Designing a minibinder against a DUF6841 domain-containing protein

The target is a DUF6841 domain-containing protein from Alphaproteobacteria.

Target sequence: MDLTQTLTAFYRDYITAWNAREFDRLAGFFDEPCMVATPDGAQSFASLADYQARQRQSFAAYEARGYSHTAVGELAVTPFGPGLALMDAPDVRRMHRDGSIMERRTAHYMLRLTPDGWRFVLVASYIIA

Starting binder: MEYGFRFFSRGVFTLEEFFEFLVEYARENVESPRAYRVAKRKLRRYREAKARGETSSSSDAAD

Predicted complex (target, then binder):
Amino acid sequence: MDLTQTLTAFYRDYITAWNAREFDRLAGFFDEPCMVATPDGAQSFASLADYQARQRQSFAAYEARGYSHTAVGELAVTPFGPGLALMDAPDVRRMHRDGSIMERRTAHYMLRLTPDGWRFVLVASYIIA
Amino acid sequence: MEYGFRFFSRGVFTLEEFFEFLVEYARENVESPRAYRVAKRKLRRYREAKARGETSSSSDAAD
């Protein structure tokens, strides 16, 4: 089994749930605790309920700007030892309903293998020109 | 679970500090030249983009 194939499929399932606004399903992709890091700082979430609240807040802000969905480009997976991996998504595009790109980001995810499967533990991202 | 955050206990409060942590972690804990090289490239690329004024968080939509 190829780790890259496994985690690419996991990430694509995550993006599908994200685009469908399936917030309860989205929680199952993350471990507790998890962390988000951006140029403004890092925030940890001890519970997935608190993280879901952040995600709902993010969606509300995007929808107010005409957000339709997120499209992703090429993905790369790098093992960081047993049960730990880095996934790079250098081309994450928040798409407007009119087909234009609202925002382009690069994102990096740390994933950990848990007894229940792989889970995101950290998302690091920033907007790119 | 708290162990996942122990490697951030030194106050990883910025994205740059996360990439620095990634480099240190790969150097000390991973017997893979690829992991170390990948981590170093990410730190370098972020620092270059930051120096050009080309990074922002747009705080509402980090993930």
């Amino acid at each position: 089994m190829d780790l890259t194939q496994t985690l690419t499929a996991f990430y694509r399932d995550y993006i599908t749930a994200w685009n469908a606004r399936e917030f309860d399903r989205l929680a199952g992709f993350f471990d507790e605790p998890c962390m988000v890091a951006t140029p403004d700082g890092a925030q940890s979430f001890a519970s997935l309920a608190d993280y879901q609240a952040r995600q709902r807040q993010s969606f509300a802000a995007y929808e107010a700007r005409g957000y339709s969905h997120t499209a992703v480009g090429e993905l790369a997976v790098t093992p960081f030892g047993p049960g730990l991996a880095l996934m790079d998504a250098p081309d994450v595009r928040r798409m407007h309903r009119d087909g234009s790109i609202m925002e382009r980001r690069t994102a990096h995810y740390m994933l950990r293998l848990t007894p229940d499967g792989w889970r995101f533990v950290l998302v690091a991202s920033y907007i790119i020109a | 679970m708290e162990y996942g955050f122990r490697f951030f206990s030194r106050g990883v409060f910025t994205l740059e500090e996360f990439f620095e942590f990634l480099v240190e972690y790969a150097r000390e804990n991973v017997e893979s030249p690829r992991a170390y090289r990948v981590a170093k490239r990410k730190l370098r690329r972020y620092r270059e983009a930051k120096a050009r004024g080309e990074t922002s968080s747009s705080s509402d939509a980090a993930d």

All structures and effects on binding here are computed, so treat them as plausible estimates and not as measurements.

Step 1. Q: With the starting binder as the template, are the swaps F5->T, F19->Y and S58->F harmful or helpful to the complex? A: Harmful, the prediction says. Binder F5 rests against target P33 and C34, whereas the smaller threonine finds no lasting partner. Binder Y19 gains a hydrogen bond to target H108 but gives up Y126, and binder F58 leaves target I127 to graze other residues. Lost packing may outweigh the new hydrogen bond. The template, always the best design so far, stays.

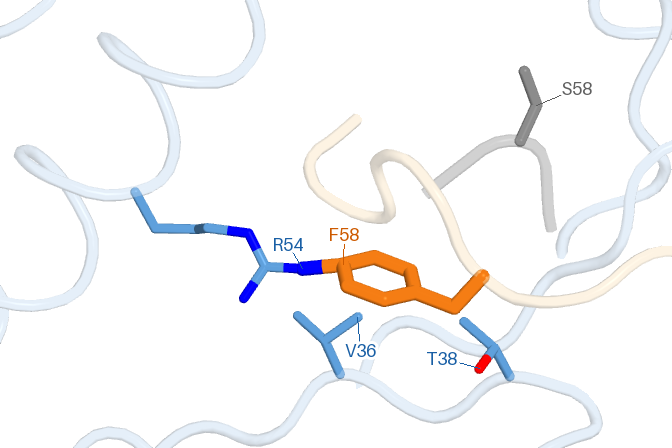
Binder swap S58->F, with the old binder overlaid on the new pose, shows the old side chain in gray, the new in orange and target V36, T38 and R54 in blue. Here and below, any dashes link polar atoms that lie close in one sampled model; some don't hold up in repeat predictions, and the text doesn't count them.

Step 2. Q: How would F19->K, V38->H and S56->F change the binder's engagement with the target? A: They are predicted to weaken it greatly, and no reliable pose emerges. In the template, binder F19 lies against target H108 and Y126, binder V38 meets target T78, and binder S56 pairs its backbone with target I127. A charged lysine may be a poor substitute for a ring among aromatic neighbours, though any of the swaps could contribute.

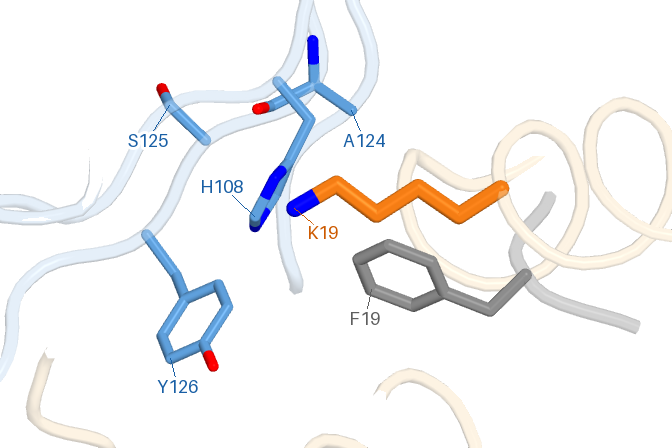
Binder swap F19->K is overlaid on the template's pose beside target H108 and Y126.

Step 3. Q: Can L15->V, L22->N and Y46->R be regarded as beneficial for engagement? A: No, they are computed to be severely detrimental, leaving the binder's placement uncertain. Binder L15 ordinarily spans target A37, T38, P39, A124 and Y126, binder L22 covers target L86 and M110, and binder Y46 touches target Y126. Shortening one leucine and making the other polar probably strips away hydrophobic packing.

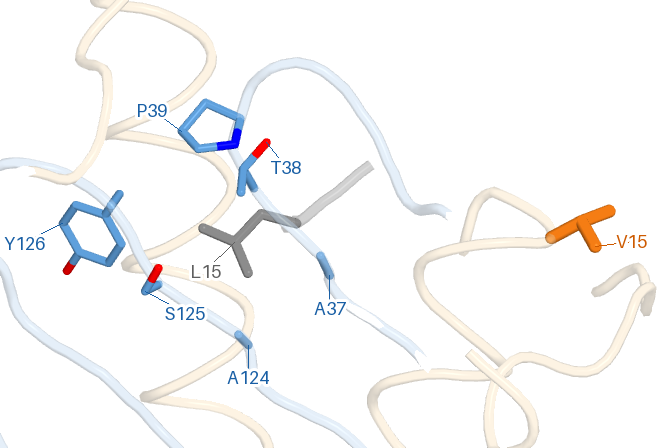
Binder swap L15->V is laid onto the template's pose near target A37, P39, A124 and Y126.

Step 4. Q: Do F18->V, A35->M and V38->N do anything to binding at all? A: Yes, they sharply weaken predicted binding. With no trustworthy new pose, the clues lie in the template, where binder F18 sits on target M110, L122 and A124, a nonpolar patch that valine may be too short to cover. Binder A35 and V38 meet target F80 and T78 respectively, and added bulk or polarity could disturb that fit too.

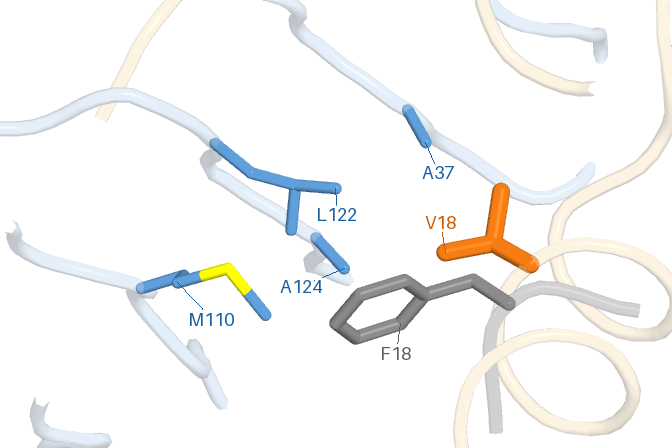
Binder swap F18->V appears with target A37, M110, L122 and A124.

Step 5. Q: Are F18->L, Y25->N and V30->T harmful or helpful to the complex? A: Very harmful in the model, which cannot place the binder with confidence. Leucine keeps binder position 18 hydrophobic but lacks the broad ring. In the template, binder Y25 and V30 both lean on target F80, with the tyrosine also reaching target L84. Polar replacements plausibly suit this greasy surface less well.

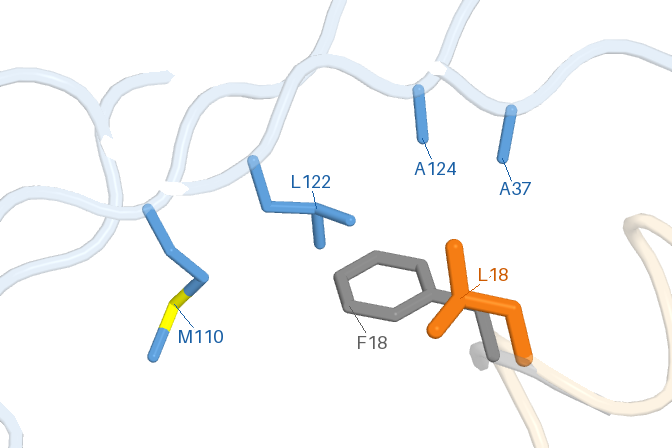
Binder swap F18->L is shown against target M110, L122 and A124.

Step 6. Q: How would F5->L, A26->L and V30->Y change engagement? A: It is expected to become much weaker, and the bound arrangement is unresolved. Binder A26 and V30 are small residues that already touch target F80, so enlarging both may crowd it. The first swap also removes the binder ring that lies on target P33 and C34.

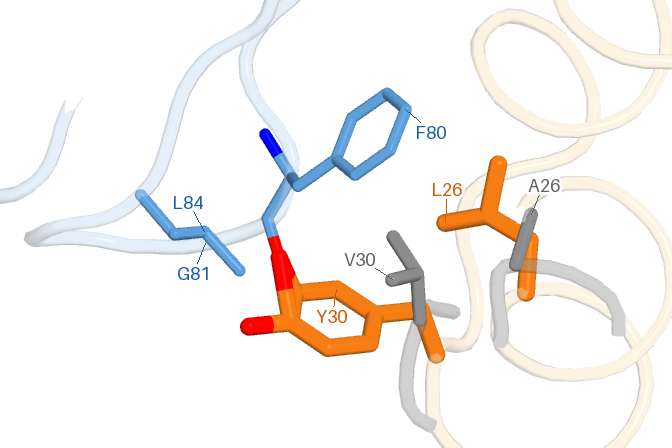
Binder swaps V30->Y and A26->L appear beside target F80, G81 and L84.

Step 7. Q: Can M1->V, A26->M and A62->S be considered beneficial? A: No, they are predicted to be highly detrimental, with no dependable pose. In the template, binder M1 contacts target D31, E32 and P33, while binder A62 only brushes target V36, R54 and V123. Binder position 26 again grows beside target F80, which makes it a suspect without isolating it.

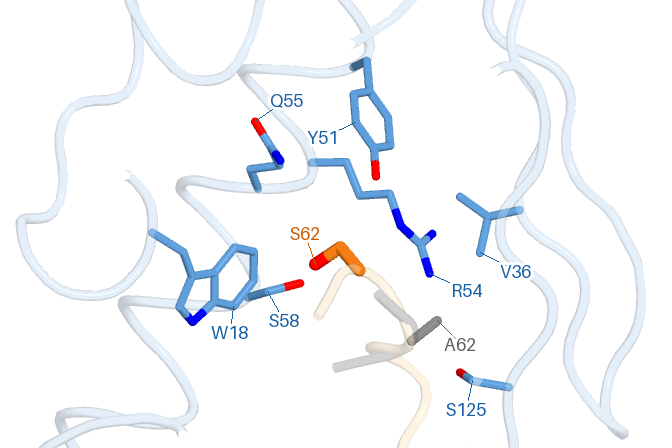
Binder swap A62->S is overlaid on the template's pose near target W18, V36 and R54.

Step 8. Q: Do K42->R, Y46->R and S57->E affect binding at all? A: Yes, modelled binding falls steeply, and the new contacts cannot be read reliably. The template's K42 forms a salt bridge with target D88, its Y46 meets target Y126, and its S57 hydrogen bonds to target D40. Arginine preserves the lysine's charge, but glutamate would put a negative charge near target D40, a possible source of repulsion.

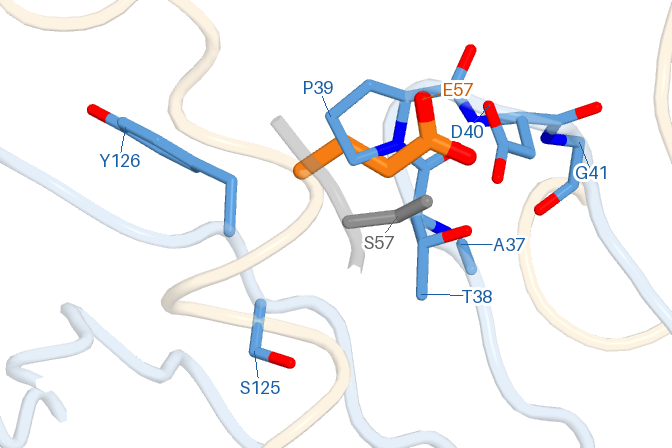
Binder swap S57->E is laid onto the template's pose beside target T38, P39 and D40.

Step 9. Q: Are S9->E, V12->N and T55->V harmful or helpful to the complex? A: Helpful, by prediction, and this design becomes the template. Binder V55 keeps threonine's contact with target Y126 and adds P39, so trading a hydroxyl for a methyl seems to suit those two rings. Binder E9 has no steady partner here, and binder N12 only skims target A42. Binder F13 also gains packing against target A37. The valine offers the clearest explanation, but its effect is not tested alone.

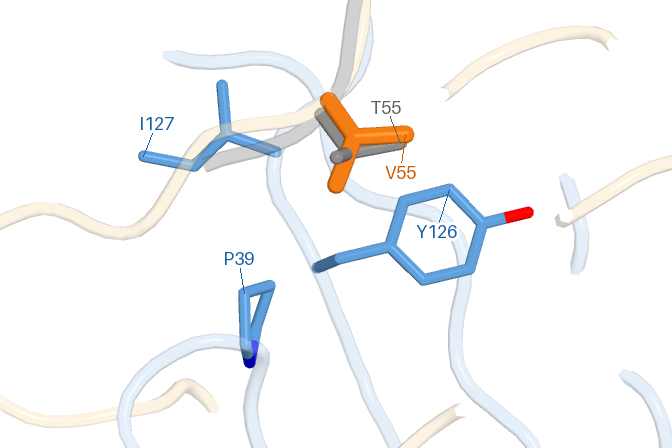
Binder swap T55->V is shown with target P39, Y126 and I127.

Step 10. Q: How would F8->Y, L15->Q and S56->Y change engagement? A: They weaken it drastically in the prediction, which settles on no convincing pose. Binder F8 nestles against target P33 and M35, where an added hydroxyl may lack a partner. Glutamine at binder position 15 brings an amide to the largely nonpolar site around target A37 and A124. Binder S56 bonds to target I127 through its backbone, so a large ring offers no obvious advantage.

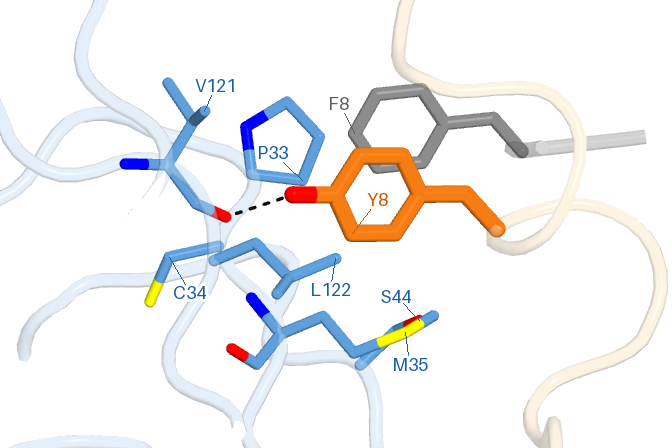
Binder swap F8->Y appears near target P33, M35 and L122.

Step 11. Q: Can F19->D, V55->A and A62->L be regarded as beneficial? A: No, the computed effect is strongly detrimental, and the binder's position is in doubt. Aspartate removes the binder ring facing target H108 and Y126, while alanine trims the side chain touching target P39 and Y126. Both probably cost packing. Binder A62 scarcely reaches target R94 in the template, which says little about leucine there.

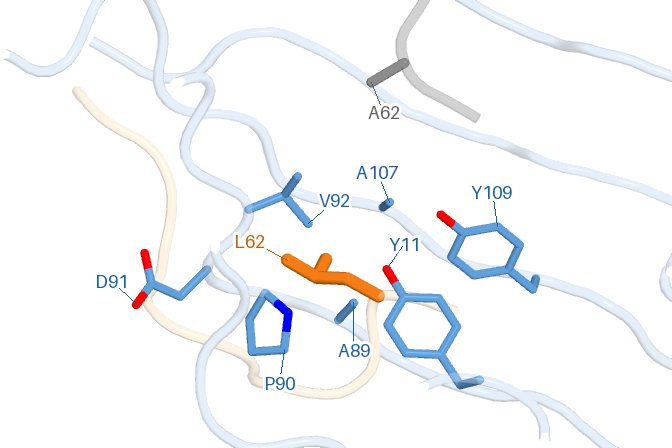
Binder swap A62->L is overlaid on the template's pose with target Y11, V92, A107 and Y109.

Step 12. Q: Do F19->V, Y25->H and S58->T do anything to binding? A: Yes, predicted binding is far weaker, with no credible pose. Valine keeps binder position 19 nonpolar, hinting that target H108 and Y126 call for size or a flat ring as well. Histidine at binder position 25 is smaller and more polar than the tyrosine lying on target F80 and L84. Binder S58 has only glancing contacts to lose.

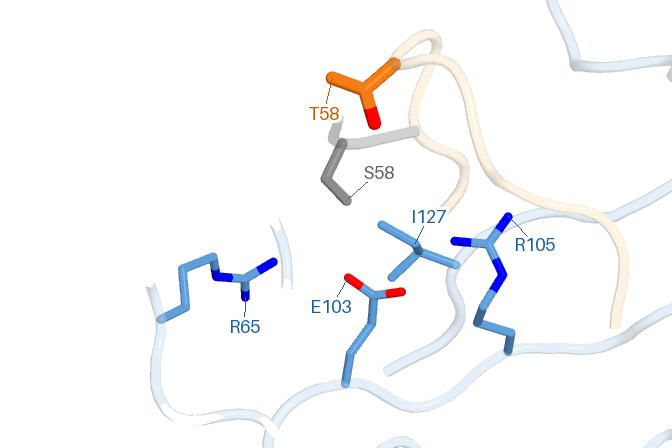
Binder swap S58->T is shown among target R65, E103, R105 and I127.

Step 13. Q: Are N29->E, K42->L and D60->E harmful or helpful to the complex? A: They are modelled as helpful, and all three enter the template. Binder L42 still lies against target D88 and H108, although lysine's salt bridge and its contact with target L86 are gone, so that charge pair appears dispensable. Where binder D60 simply touches target S58, E60 makes a backbone hydrogen bond to it and reaches target A61. Binder position 29 has no steady contact before or after. Better seating of the tail may contribute, but the credit cannot be divided.

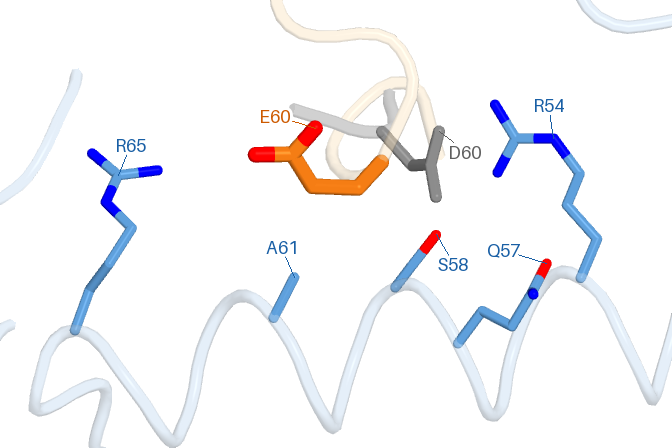
Binder swap D60->E appears beside target R54, S58 and A61.

Step 14. Q: How would F5->M, A35->V and E54->A change engagement? A: They leave predicted engagement about the same, so the template stays. Binder M5 loses the ring's contacts with target P33, C34 and V121. Binder V35 touches target T78 as well as F80, and binder A54 keeps the backbone bond to target A129. Elsewhere, binder R45 gains a salt bridge to target D88 and a hydrogen bond to H108, while binder A26 and R34 lose their contacts. Gains and losses may cancel.

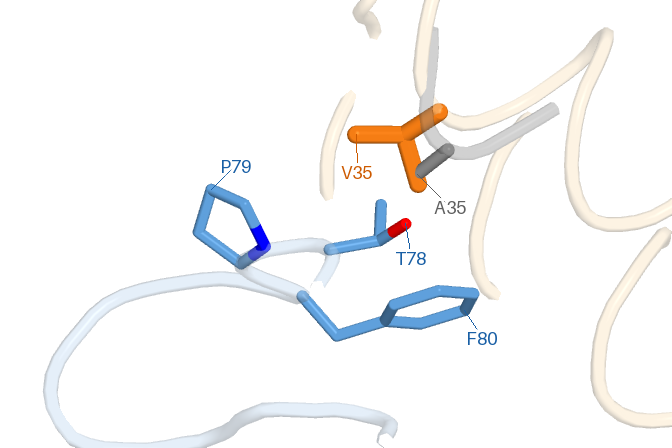
Binder swap A35->V is shown with target T78, P79 and F80.

Step 15. Q: Can F5->Y, Y25->H and Y46->R be counted as beneficial? A: No, they are expected to be detrimental. Binder Y5 holds no steady contact, and binder R46 merely grazes target P39 and Y126, whereas the tyrosine packs against the latter. Binder H25 retains target L84. Binder E60 gains a salt bridge to target R94, but binder E54 loses its backbone bond to target A129 and binder V55 leaves target P39. Lost aromatic packing is a likely part of the cost.

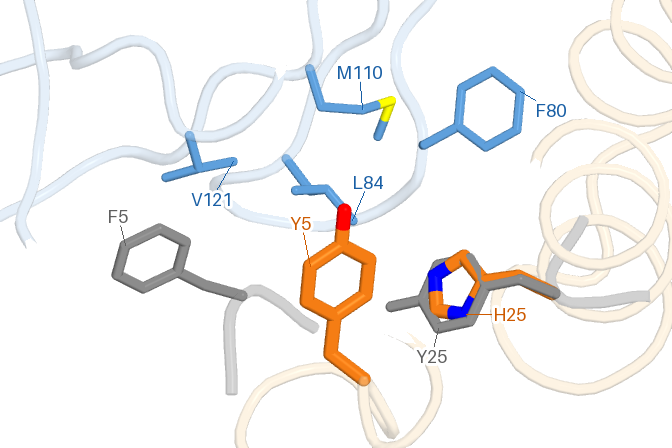
Binder swaps F5->Y and Y25->H appear with target F80, L84, M110 and V121, with the old binder overlaid on the new pose.

Step 16. Q: Do A26->Y, R34->L and A62->M do anything to binding at all? A: Yes, they weaken it in the model. Binder Y26 stays on target F80 and hydrogen bonds to its backbone, while binder L34 keeps target T78 but cannot make arginine's bond to the backbone of target V77. Binder M62 trades a backbone bond to target S125 for contact with W18. Binder F19 and L22 also lose target Y126 and L86 respectively, suggesting that their helix sits less well despite new contacts elsewhere.

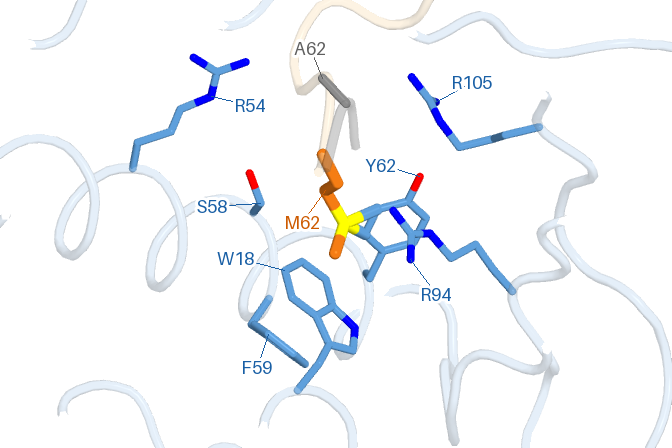
Binder swap A62->M is shown near target W18, R54 and Y62.

Step 17. Q: Are F8->M, A26->K and A61->Q harmful or helpful to the complex? A: Harmful, as computed. Binder M8 keeps target M35 and L122 and adds V121, and binder K26 adds a bond to the backbone of target F80. However, binder Q61 loses alanine's backbone hydrogen bonds to target Y62, R94 and R105. Binder L22 and V30 also lose their packing, again consistent with a larger residue 26 unsettling that helix.

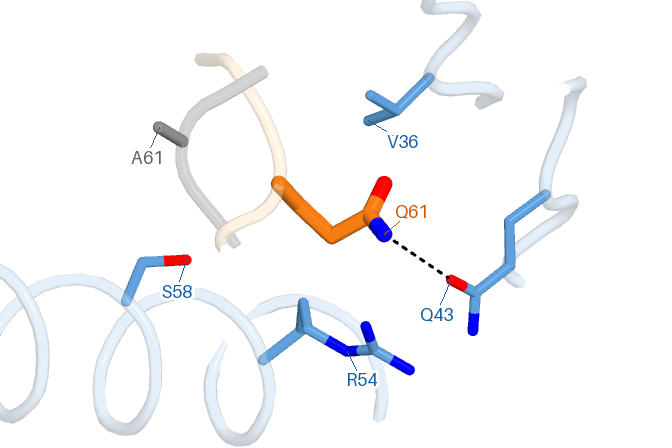
Binder swap A61->Q appears near target R54 and S58, with the old binder overlaid on the new pose.

Step 18. Q: How would E9->R, L42->Y and S58->T change engagement? A: Predicted engagement is essentially unchanged, and the template is kept. Binder Y42 touches target D88 and H108 just as leucine does, binder R9 loses glutamate's contact with target P33, and binder T58 remains marginal. New bonds from binder R45 to target D88 and H108 may offset losses such as that between binder L22 and target M110.

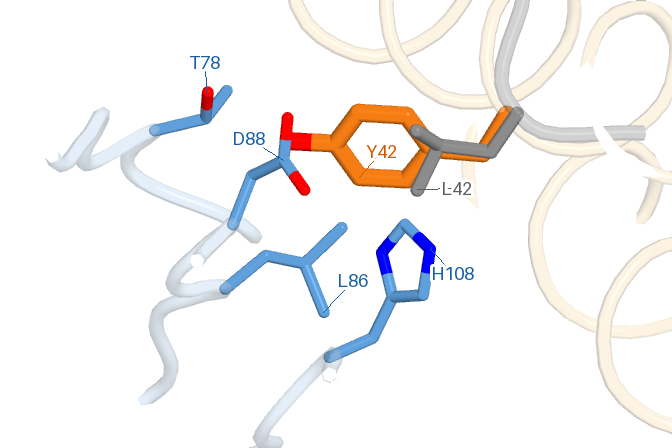
Binder swap L42->Y is shown with target T78, L86, D88 and H108.

The best design is the template from step 13, which carries S9->E, V12->N, N29->E, K42->L, T55->V and D60->E. It is predicted to bind far better than the start, with a confidently modelled interface.

Final binder: MEYGFRFFERGNFTLEEFFEFLVEYAREEVESPRAYRVAKRLLRRYREAKARGEVSSSSEAAD

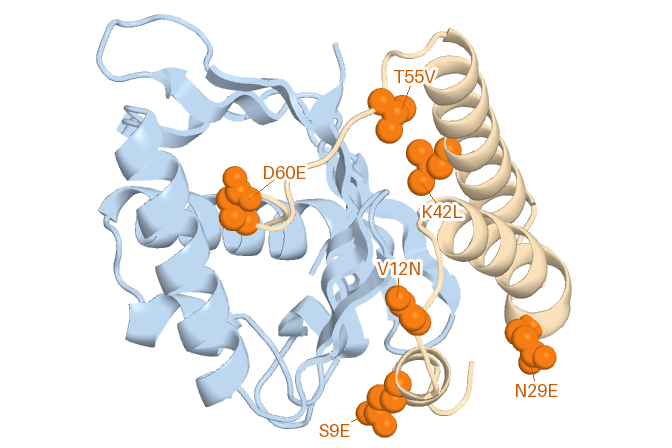
The whole final complex shows the target in pale blue and the binder in pale orange, with side chains that differ from the start as orange spheres.

The predictions favor a hydrophobic binder helix, with L15 against target A37, P39 and Y126, F18 and L22 around target M110, and F19 against target H108 and Y126. Beside it, they favor binder Y25 on target L84, binder Y46 on target Y126, and small binder residues at 26 and 30 next to target F80. In the binder's tail, they favor nonpolar V55, small polar S57 near target D40, and backbone hydrogen bonds from S56 and from E60 through A62. Binder position 42 appears to accept leucine or tyrosine and needs no positive charge.

Because the swaps come in groups, each preference is an inference. Within that limit, the predictions argue against shrinking the central hydrophobic residues or making them polar, enlarging binder position 26, placing arginine at 46, or introducing a bulky ring at 56 or an acid at 57.